# Side-chain replacements in a minibinder against a bacterial PTS EIIB type-2 domain

The binder covers a mostly helical surface of a bacterial PTS EIIB type-2 domain-containing protein. One target helix presents leucine and methionine side chains around a glycine and a serine, with polar residues farther along. A strand histidine lies on one side of this patch, and a loop carrying isoleucines and an aspartate lies on another.

Target sequence: MKVSKIMCACGSGLGSSLMVEMNIQDVLKKMGIEGISVSHSTTSDVKPGAADLFVVGRDLADFIKDVPEEQIIVLQNIIDKNELEEKLREKNIEA

Starting design, a minibinder of 63 residues: NNLSRNDYQIIDNIEKLMKWLRKHKDEGTEEVYDAYDFAYELASQLPKKVARIYKREIDRIAQ

All structures and binding changes described here are computed, and none is measured in the laboratory. Each step makes one or two replacements in the incumbent, the best design so far, and is judged against it. Replacements always refer to binder positions.

## The binder face along the target helix

Step 1 introduces K16E in binder helix 1. Binder Lys16 rests against target Met22 and Asn23 and forms a salt bridge with target Asp26, although it also lies near the like charge of target Lys81. Following K16E, predicted binding is greatly reduced, and the starting design is kept. The variant cannot be placed on the target with confidence. The charge reversal probably turns attraction to target Asp26 into repulsion, outweighing any benefit near Lys81.

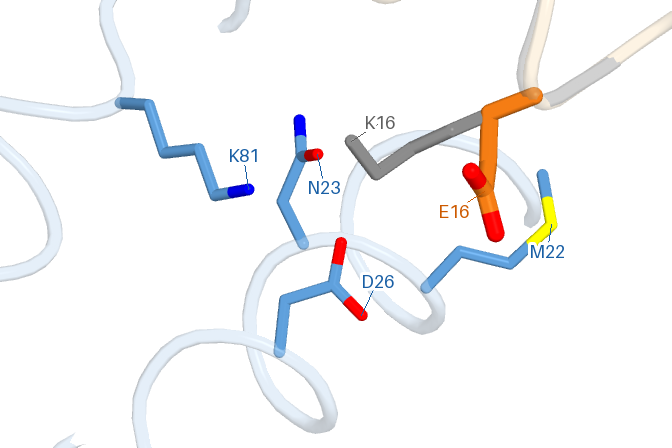
K16E, with the variant laid onto the earlier design's pose, showing the old side chain in gray, the new one in orange and target Met22, Asn23, Asp26 and Lys81 in blue. Dashes in these pictures mark polar contacts in a single prediction; the text goes by what most predictions agree on, which may be fewer bonds.

Step 2 combines L17I in helix 1 with D34T in helix 2. Binder Leu17 contacts target Met22, while binder Asp34 lies against target Leu14 and hydrogen-bonds to its backbone. With this pair, the binder is predicted to bind far less tightly, and neither replacement is retained. No reliable bound arrangement emerges. Both new residues branch at the beta carbon, which helices tend to disfavor, but their effects cannot be separated.

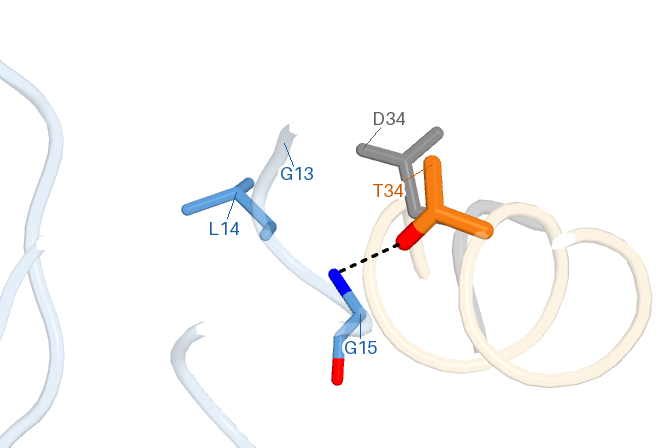
D34T beside target Gly13, Leu14 and Gly15.

Step 3 tests D34L alone, exchanging the aspartate that meets target Leu14 for a nonpolar residue of similar shape. Once D34L is introduced, the design becomes a much weaker binder in the prediction and is set aside. Its placement is uncertain. Target Leu14 begins a helix, where exposed backbone amides commonly favor a carboxylate, and leucine would leave them without a partner.

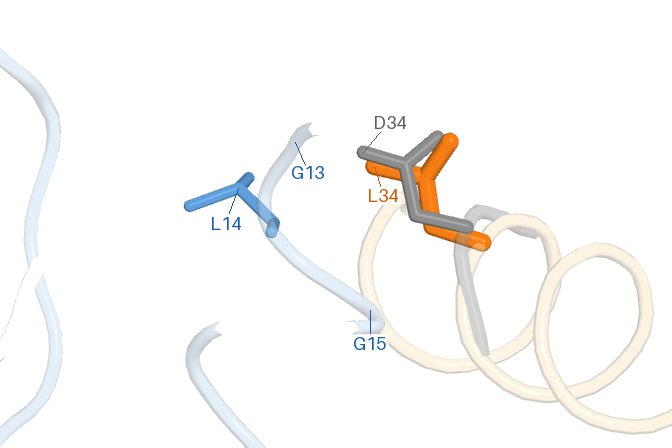
D34L beside target Gly13, Leu14 and Gly15.

Step 4 makes L17A, trimming the binder leucine that touches target Met22. For L17A, the direction of predicted binding is downward, and the incumbent stands. The loss is milder than the preceding ones, though the docking is again unresolved. A methyl group probably leaves empty space against the target methionine.

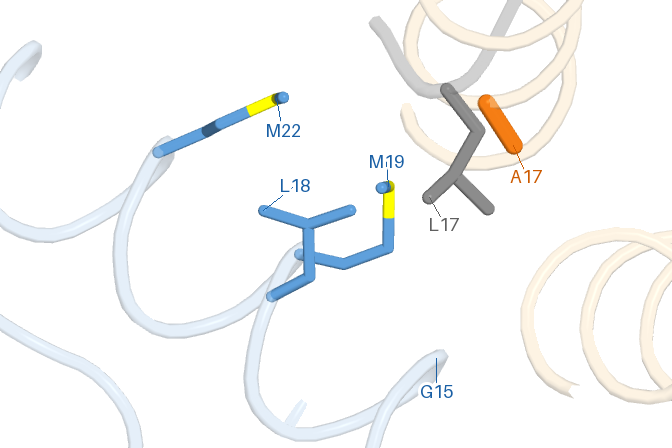
L17A with target Gly15, Leu18, Met19 and Met22.

Step 5 pairs L17F with W20Y. In helix 1, binder Leu17 and Trp20 both meet target Met22, and the tryptophan also covers target Leu18. Following these replacements, computed binding falls sharply, and both are dropped. There is no dependable complex to inspect. Phenylalanine may crowd its site, or tyrosine may cover less nonpolar surface than the indole does.

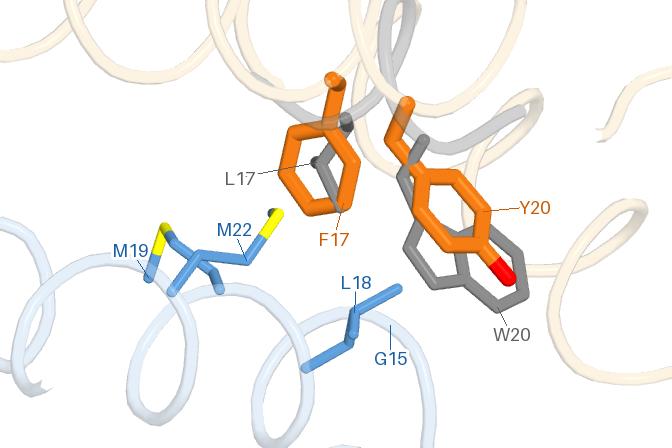
L17F and W20Y with target Gly15, Leu18, Met19 and Met22.

## Helix 2 and its neighbors at the interface

Step 6 introduces A35T in helix 2, where binder Ala35 only grazes target Gly15 and Leu18. With A35T, the modelled binder appears to bind much more tightly, and it becomes the incumbent. Binder Thr35 makes the same marginal contacts, while binder Leu17 now also reaches target Met19. A small adjustment in how the helices sit is possible, but the contacts at position 35 do not explain so large a gain.

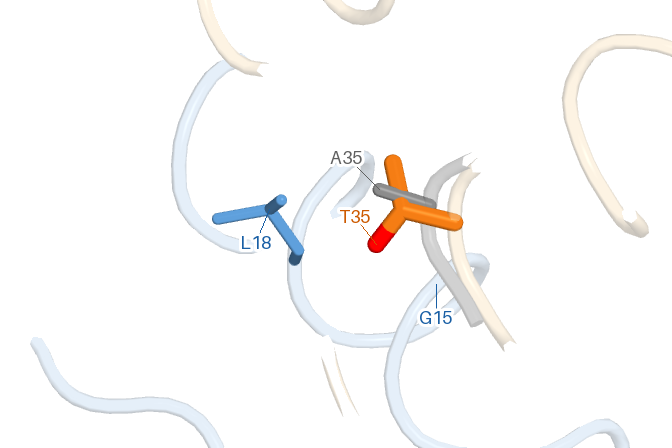
A35T near target Gly15 and Leu18.

Step 7 makes E31D. Binder Glu31 lies along target Leu14 and hydrogen-bonds to His40 on the target strand. Once E31D is introduced, the design is expected to be a weaker binder, so glutamate stays. Binder Asp31 still touches target Leu14 but loses the hydrogen bond, even as binder Thr35 settles against target Leu18. Because the charge is unchanged, shorter reach is the likely cause.

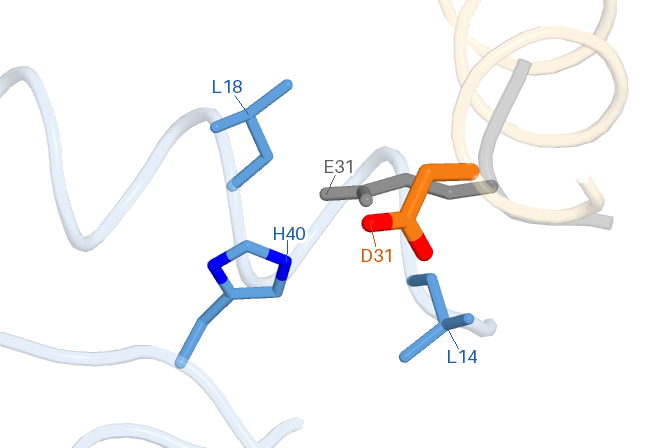
E31D with target Leu14, Leu18 and His40.

Step 8 tests F38L. The ring of binder Phe38 spreads over target Gly15, Ser16 and Met19. Predicted binding moves steeply downward for F38L, and the incumbent is unchanged. Binder Leu38 touches the same residues, and binder Gln9 gains contact with target Asp80, so the contacts alone do not account for the loss. A flat ring may fit the shallow surface over a glycine more closely than a branched side chain can.

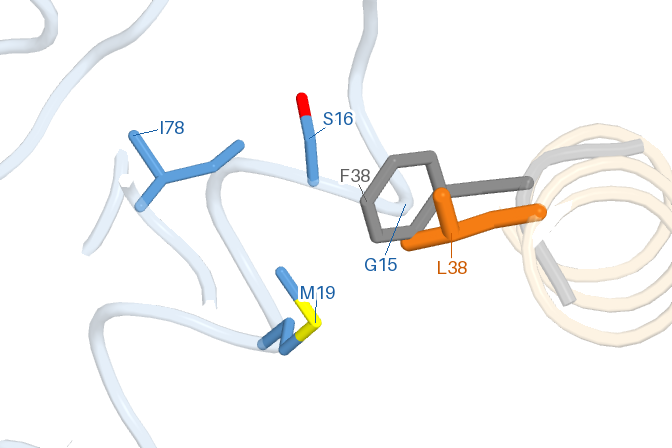
F38L with target Gly15, Ser16, Met19 and Ile78.

Step 9 combines K16A and D34N. In the incumbent, binder Lys16 touches target Met22, hydrogen-bonds to target Asn23 and pairs with target Asp26, while binder Asp34 engages the backbone of target Leu14. Following the two replacements, predicted binding is strongly reduced, and neither is carried forward. The variant finds no well-defined position. Losing the salt bridge, the carboxylate at the start of the target helix, or both could be responsible.

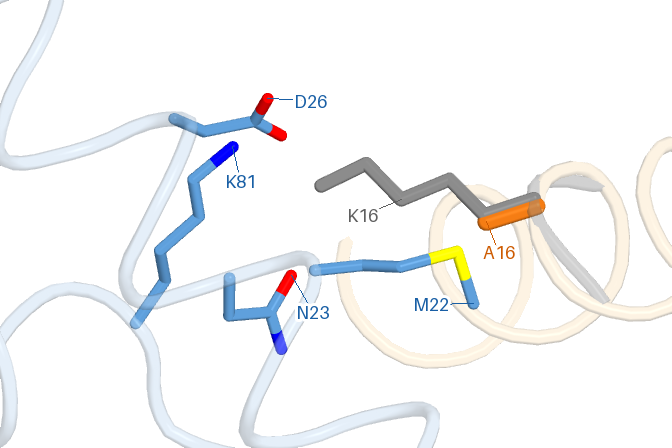
K16A, with the variant laid onto the earlier design's pose, near target Met22, Asn23, Asp26 and Lys81.

Step 10 makes L42A and Q45S farther along helix 2. Binder Leu42 lightly brushes target Met19 and Ile79, and binder Gln45 has no consistent contact with the target. With both replacements, the binder is computed to bind far less tightly, and the variant is discarded. Its bound geometry is uncertain, and the sparse original contacts offer little explanation. One possibility is that these residues help maintain the binder's own helical structure.

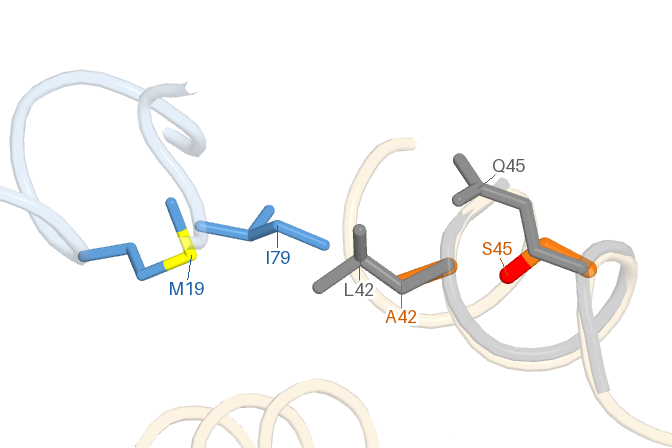
L42A and Q45S with target Met19 and Ile79.

Step 11 introduces F38S, putting a small polar residue where the ring covers target Gly15, Ser16 and Met19. Once F38S is in place, the design becomes a far weaker predicted binder, and phenylalanine is kept. Binder Ser38 touches target Gly15 and hydrogen-bonds to the backbone of target Ser16, but no longer reaches Met19. Binder Asp34 loses its hold on target Leu14, although binder Asn13 gains packing against target Ile79. As with leucine, the missing ring surface is the probable cost.

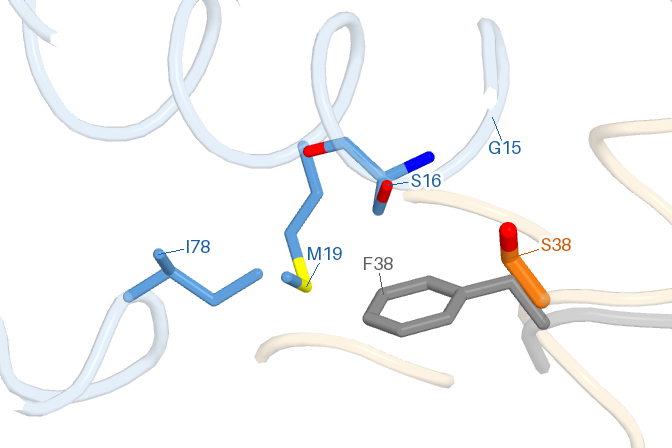
F38S with target Gly15, Ser16, Met19 and Ile78.

Step 12 tests E31L, removing the glutamate that contacts target Leu14 and hydrogen-bonds to target His40. For E31L, the direction of predicted binding is upward, and the new incumbent carries it together with A35T. Binder Leu31 nestles against target Leu14, Leu18 and His40, and binder Gln9 gains a hydrogen bond to target Asp80. Taken with E31D, this suggests that the site rewards a side chain that spans the patch, and that nonpolar packing can more than replace the hydrogen bond.

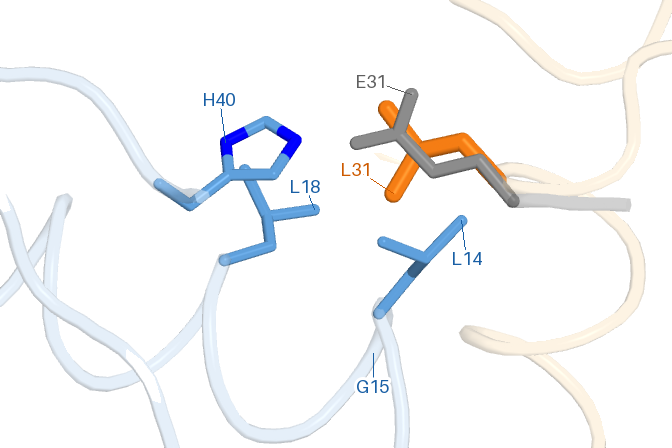
E31L with target Leu14, Gly15, Leu18 and His40.

## The target loop and the adjoining central patch

Step 13 pairs Q9M in helix 1 with L31A in helix 2. Binder Gln9 hydrogen-bonds to Asp80 in the target loop, and binder Leu31 covers target Leu14, Leu18 and His40. Following this pair, modelled binding is reduced, and the incumbent is retained. Binder Met9 rests against target Asp80, binder Ala31 scarcely reaches target Leu14, and binder Leu17 loses contact with target Met22. Lost packing at position 31 is a plausible cause, although the step does not isolate it.

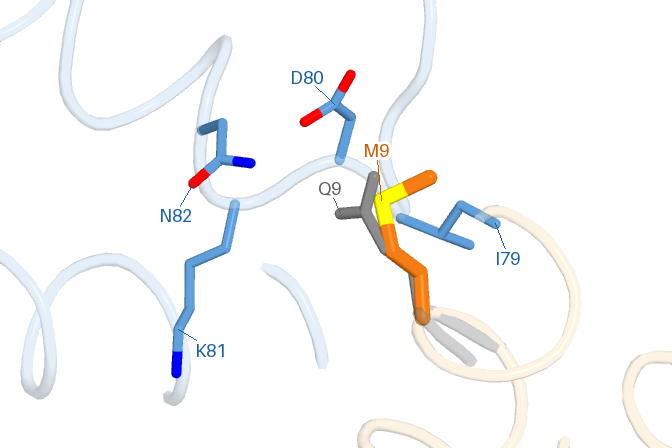
Q9M beside target Ile79, Asp80, Lys81 and Asn82.

Step 14 combines W20I and F38Q. Binder Trp20 lies over target Leu18 and Met22, and binder Phe38 over target Gly15, Ser16 and Met19. With these replacements, the binder is expected to bind much less tightly, and both aromatic residues are kept. No trustworthy placement is obtained. The loss agrees with the other replacements of binder Phe38, so the share due to W20I is unknown.

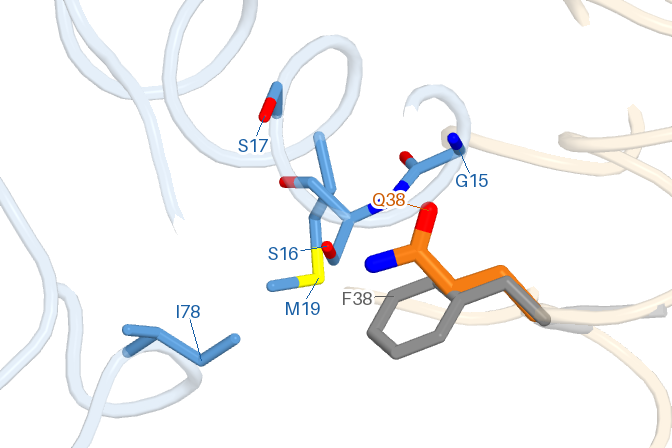
F38Q, with the variant laid onto the earlier design's pose, near target Gly15, Ser16, Ser17, Met19 and Ile78.

Step 15 makes Q9M together with I10L. Both positions face the target loop, where binder Gln9 bonds to target Asp80 and binder Ile10 touches target Ile79. Once the pair is introduced, the design becomes a tighter binder in the prediction and takes over as incumbent. Binder Met9 lies across target Ile79 and Asp80, and binder Leu10 keeps the contact with Ile79. Binder Asn13 also gains packing against target Ile79, as does binder Lys16 against target Met22. Fuller burial of the loop isoleucine may underlie the gain, which cannot be assigned to either replacement alone.

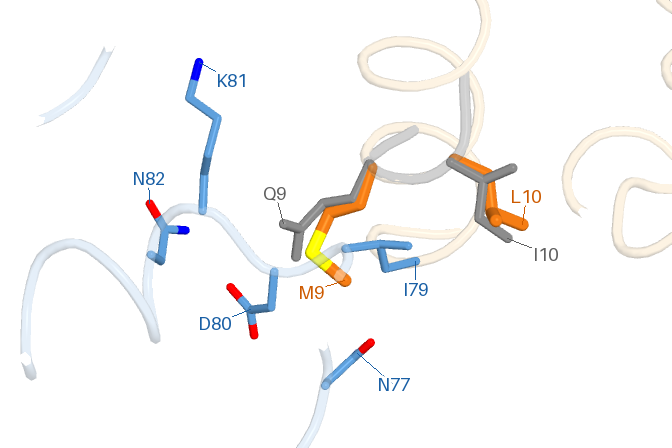
Q9M and I10L with target Asn77, Ile79, Asp80, Lys81 and Asn82.

Step 16 tests L17Y. In this incumbent, binder Leu17 sits against target Met19. The computed shift in binding for L17Y is sharply downward, and leucine remains. Binder Tyr17 touches target Gly15, Met19 and Met22 and hydrogen-bonds to the glycine backbone, and binder Asp12 gains a salt bridge with target Lys81. However, binder Asp34 loses contact with target Leu14. The larger ring may wedge helix 2 away from the target despite the added contacts.

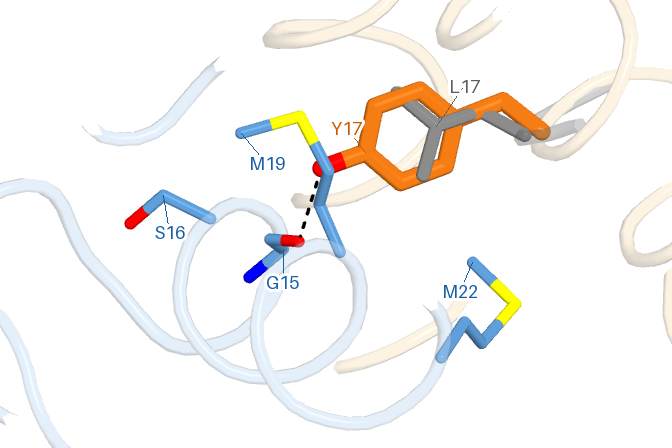
L17Y with target Gly15, Ser16, Met19 and Met22.

Step 17 introduces R5E early in helix 1, where binder Arg5 forms a salt bridge with target Asp80. Following R5E, predicted binding is essentially unaltered, and the incumbent stays. Binder Glu5 only skims target Asn82, while binder Asp34 recovers a hydrogen bond to the backbone of target Leu14 that the incumbent lacks. The peripheral salt bridge may be worth little, or its loss may be offset elsewhere.

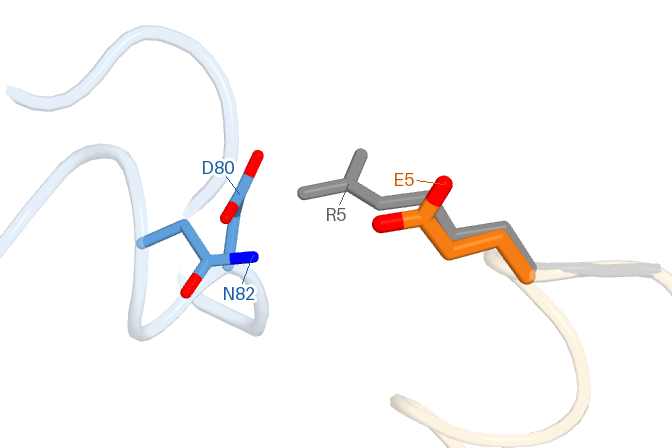
R5E near target Asp80 and Asn82.

Step 18 makes T35A, restoring the original residue where binder Thr35 lightly touches target Gly15 and Leu18. With T35A, the modelled binder appears to bind about as tightly, and the incumbent keeps its threonine. Alanine makes the same faint contacts, and binder Leu17 loses its packing against target Met19. The contrast with step 6 suggests that the value of threonine depends on the surrounding sequence, which now differs at positions 9, 10 and 31.

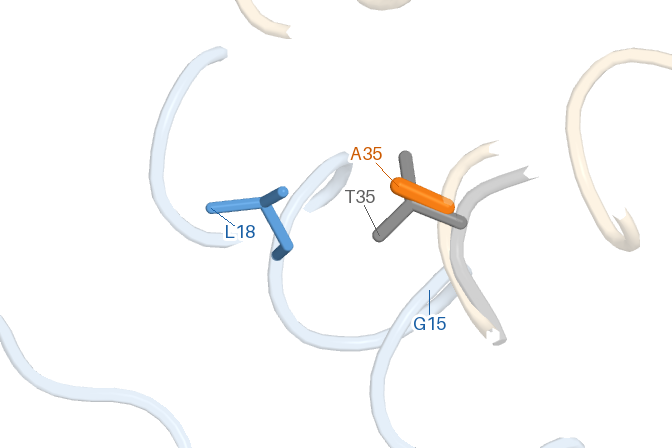
T35A near target Gly15 and Leu18.

Step 19 combines D34I and F38I on successive turns of helix 2. Binder Asp34 contacts target Leu14, and binder Phe38 covers target Gly15, Ser16 and Met19. Once both isoleucines are introduced, the design is predicted to be a much weaker binder and is not retained. Its position on the target is poorly defined. In line with the single replacements at these sites, aliphatic side chains seem to substitute poorly for the carboxylate and the ring.

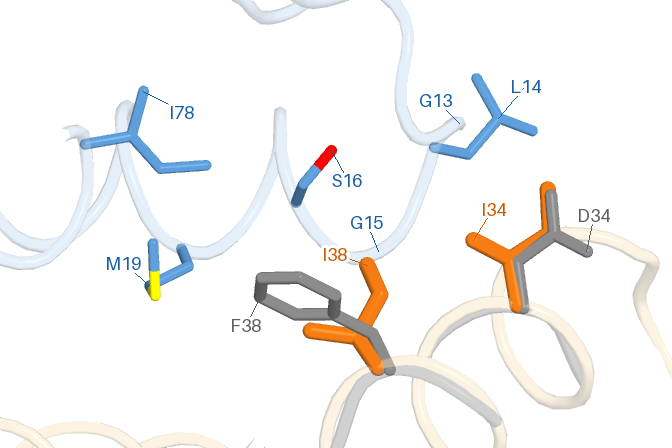
D34I and F38I, with the variant laid onto the earlier design's pose, near target Gly13, Leu14, Gly15, Ser16, Met19 and Ile78.

## The interface as a whole

The best design overall is the incumbent from step 15, carrying Q9M, I10L, E31L and A35T. Its interface is modelled with confidence, and its predicted binding is far better than that of the starting design.

Final sequence: NNLSRNDYMLIDNIEKLMKWLRKHKDEGTELVYDTYDFAYELASQLPKKVARIYKREIDRIAQ

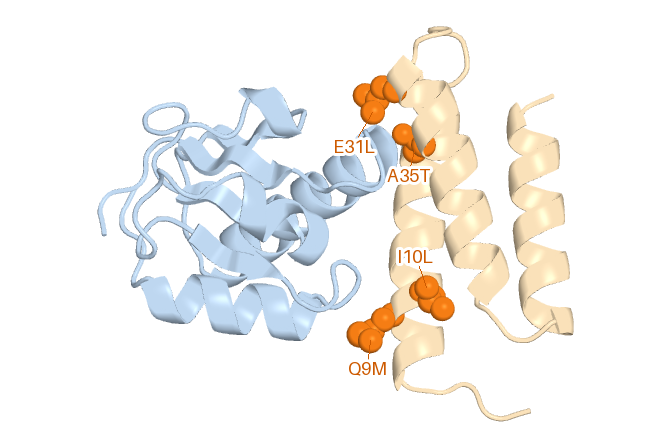
The whole final complex, with the target in pale blue, the binder in pale orange and the side chains that differ from the start as orange spheres.

On binder helix 2, the predictions favor phenylalanine at position 38 over target Gly15, Ser16 and Met19, aspartate at 34 beside target Leu14, and leucine at 31 against target Leu14 and Leu18. Threonine at 35 helps in the starting background but is about equivalent to alanine in the final one.

On binder helix 1, they favor a medium-sized leucine at position 17 by the target methionines and a positive lysine at 16 opposite target Asp26. Methionine at 9 and leucine at 10 are favored as a pair around target Ile79. The best design also keeps binder Trp20 over target Leu18 and Met22, and binder Asn13 bonded to target Asn23 and the backbone of target Ile79, although the former is changed only in combination and the latter is untested. Binder position 5 tolerates charge reversal.

The predictions disfavor a negative charge at binder position 16, a much smaller or an aromatic residue at 17, a short side chain at 31, a nonpolar residue at 34 and loss of the ring at 38. They also argue against shortening binder Leu42 and Gln45 together, even though these residues make little direct contact with the target.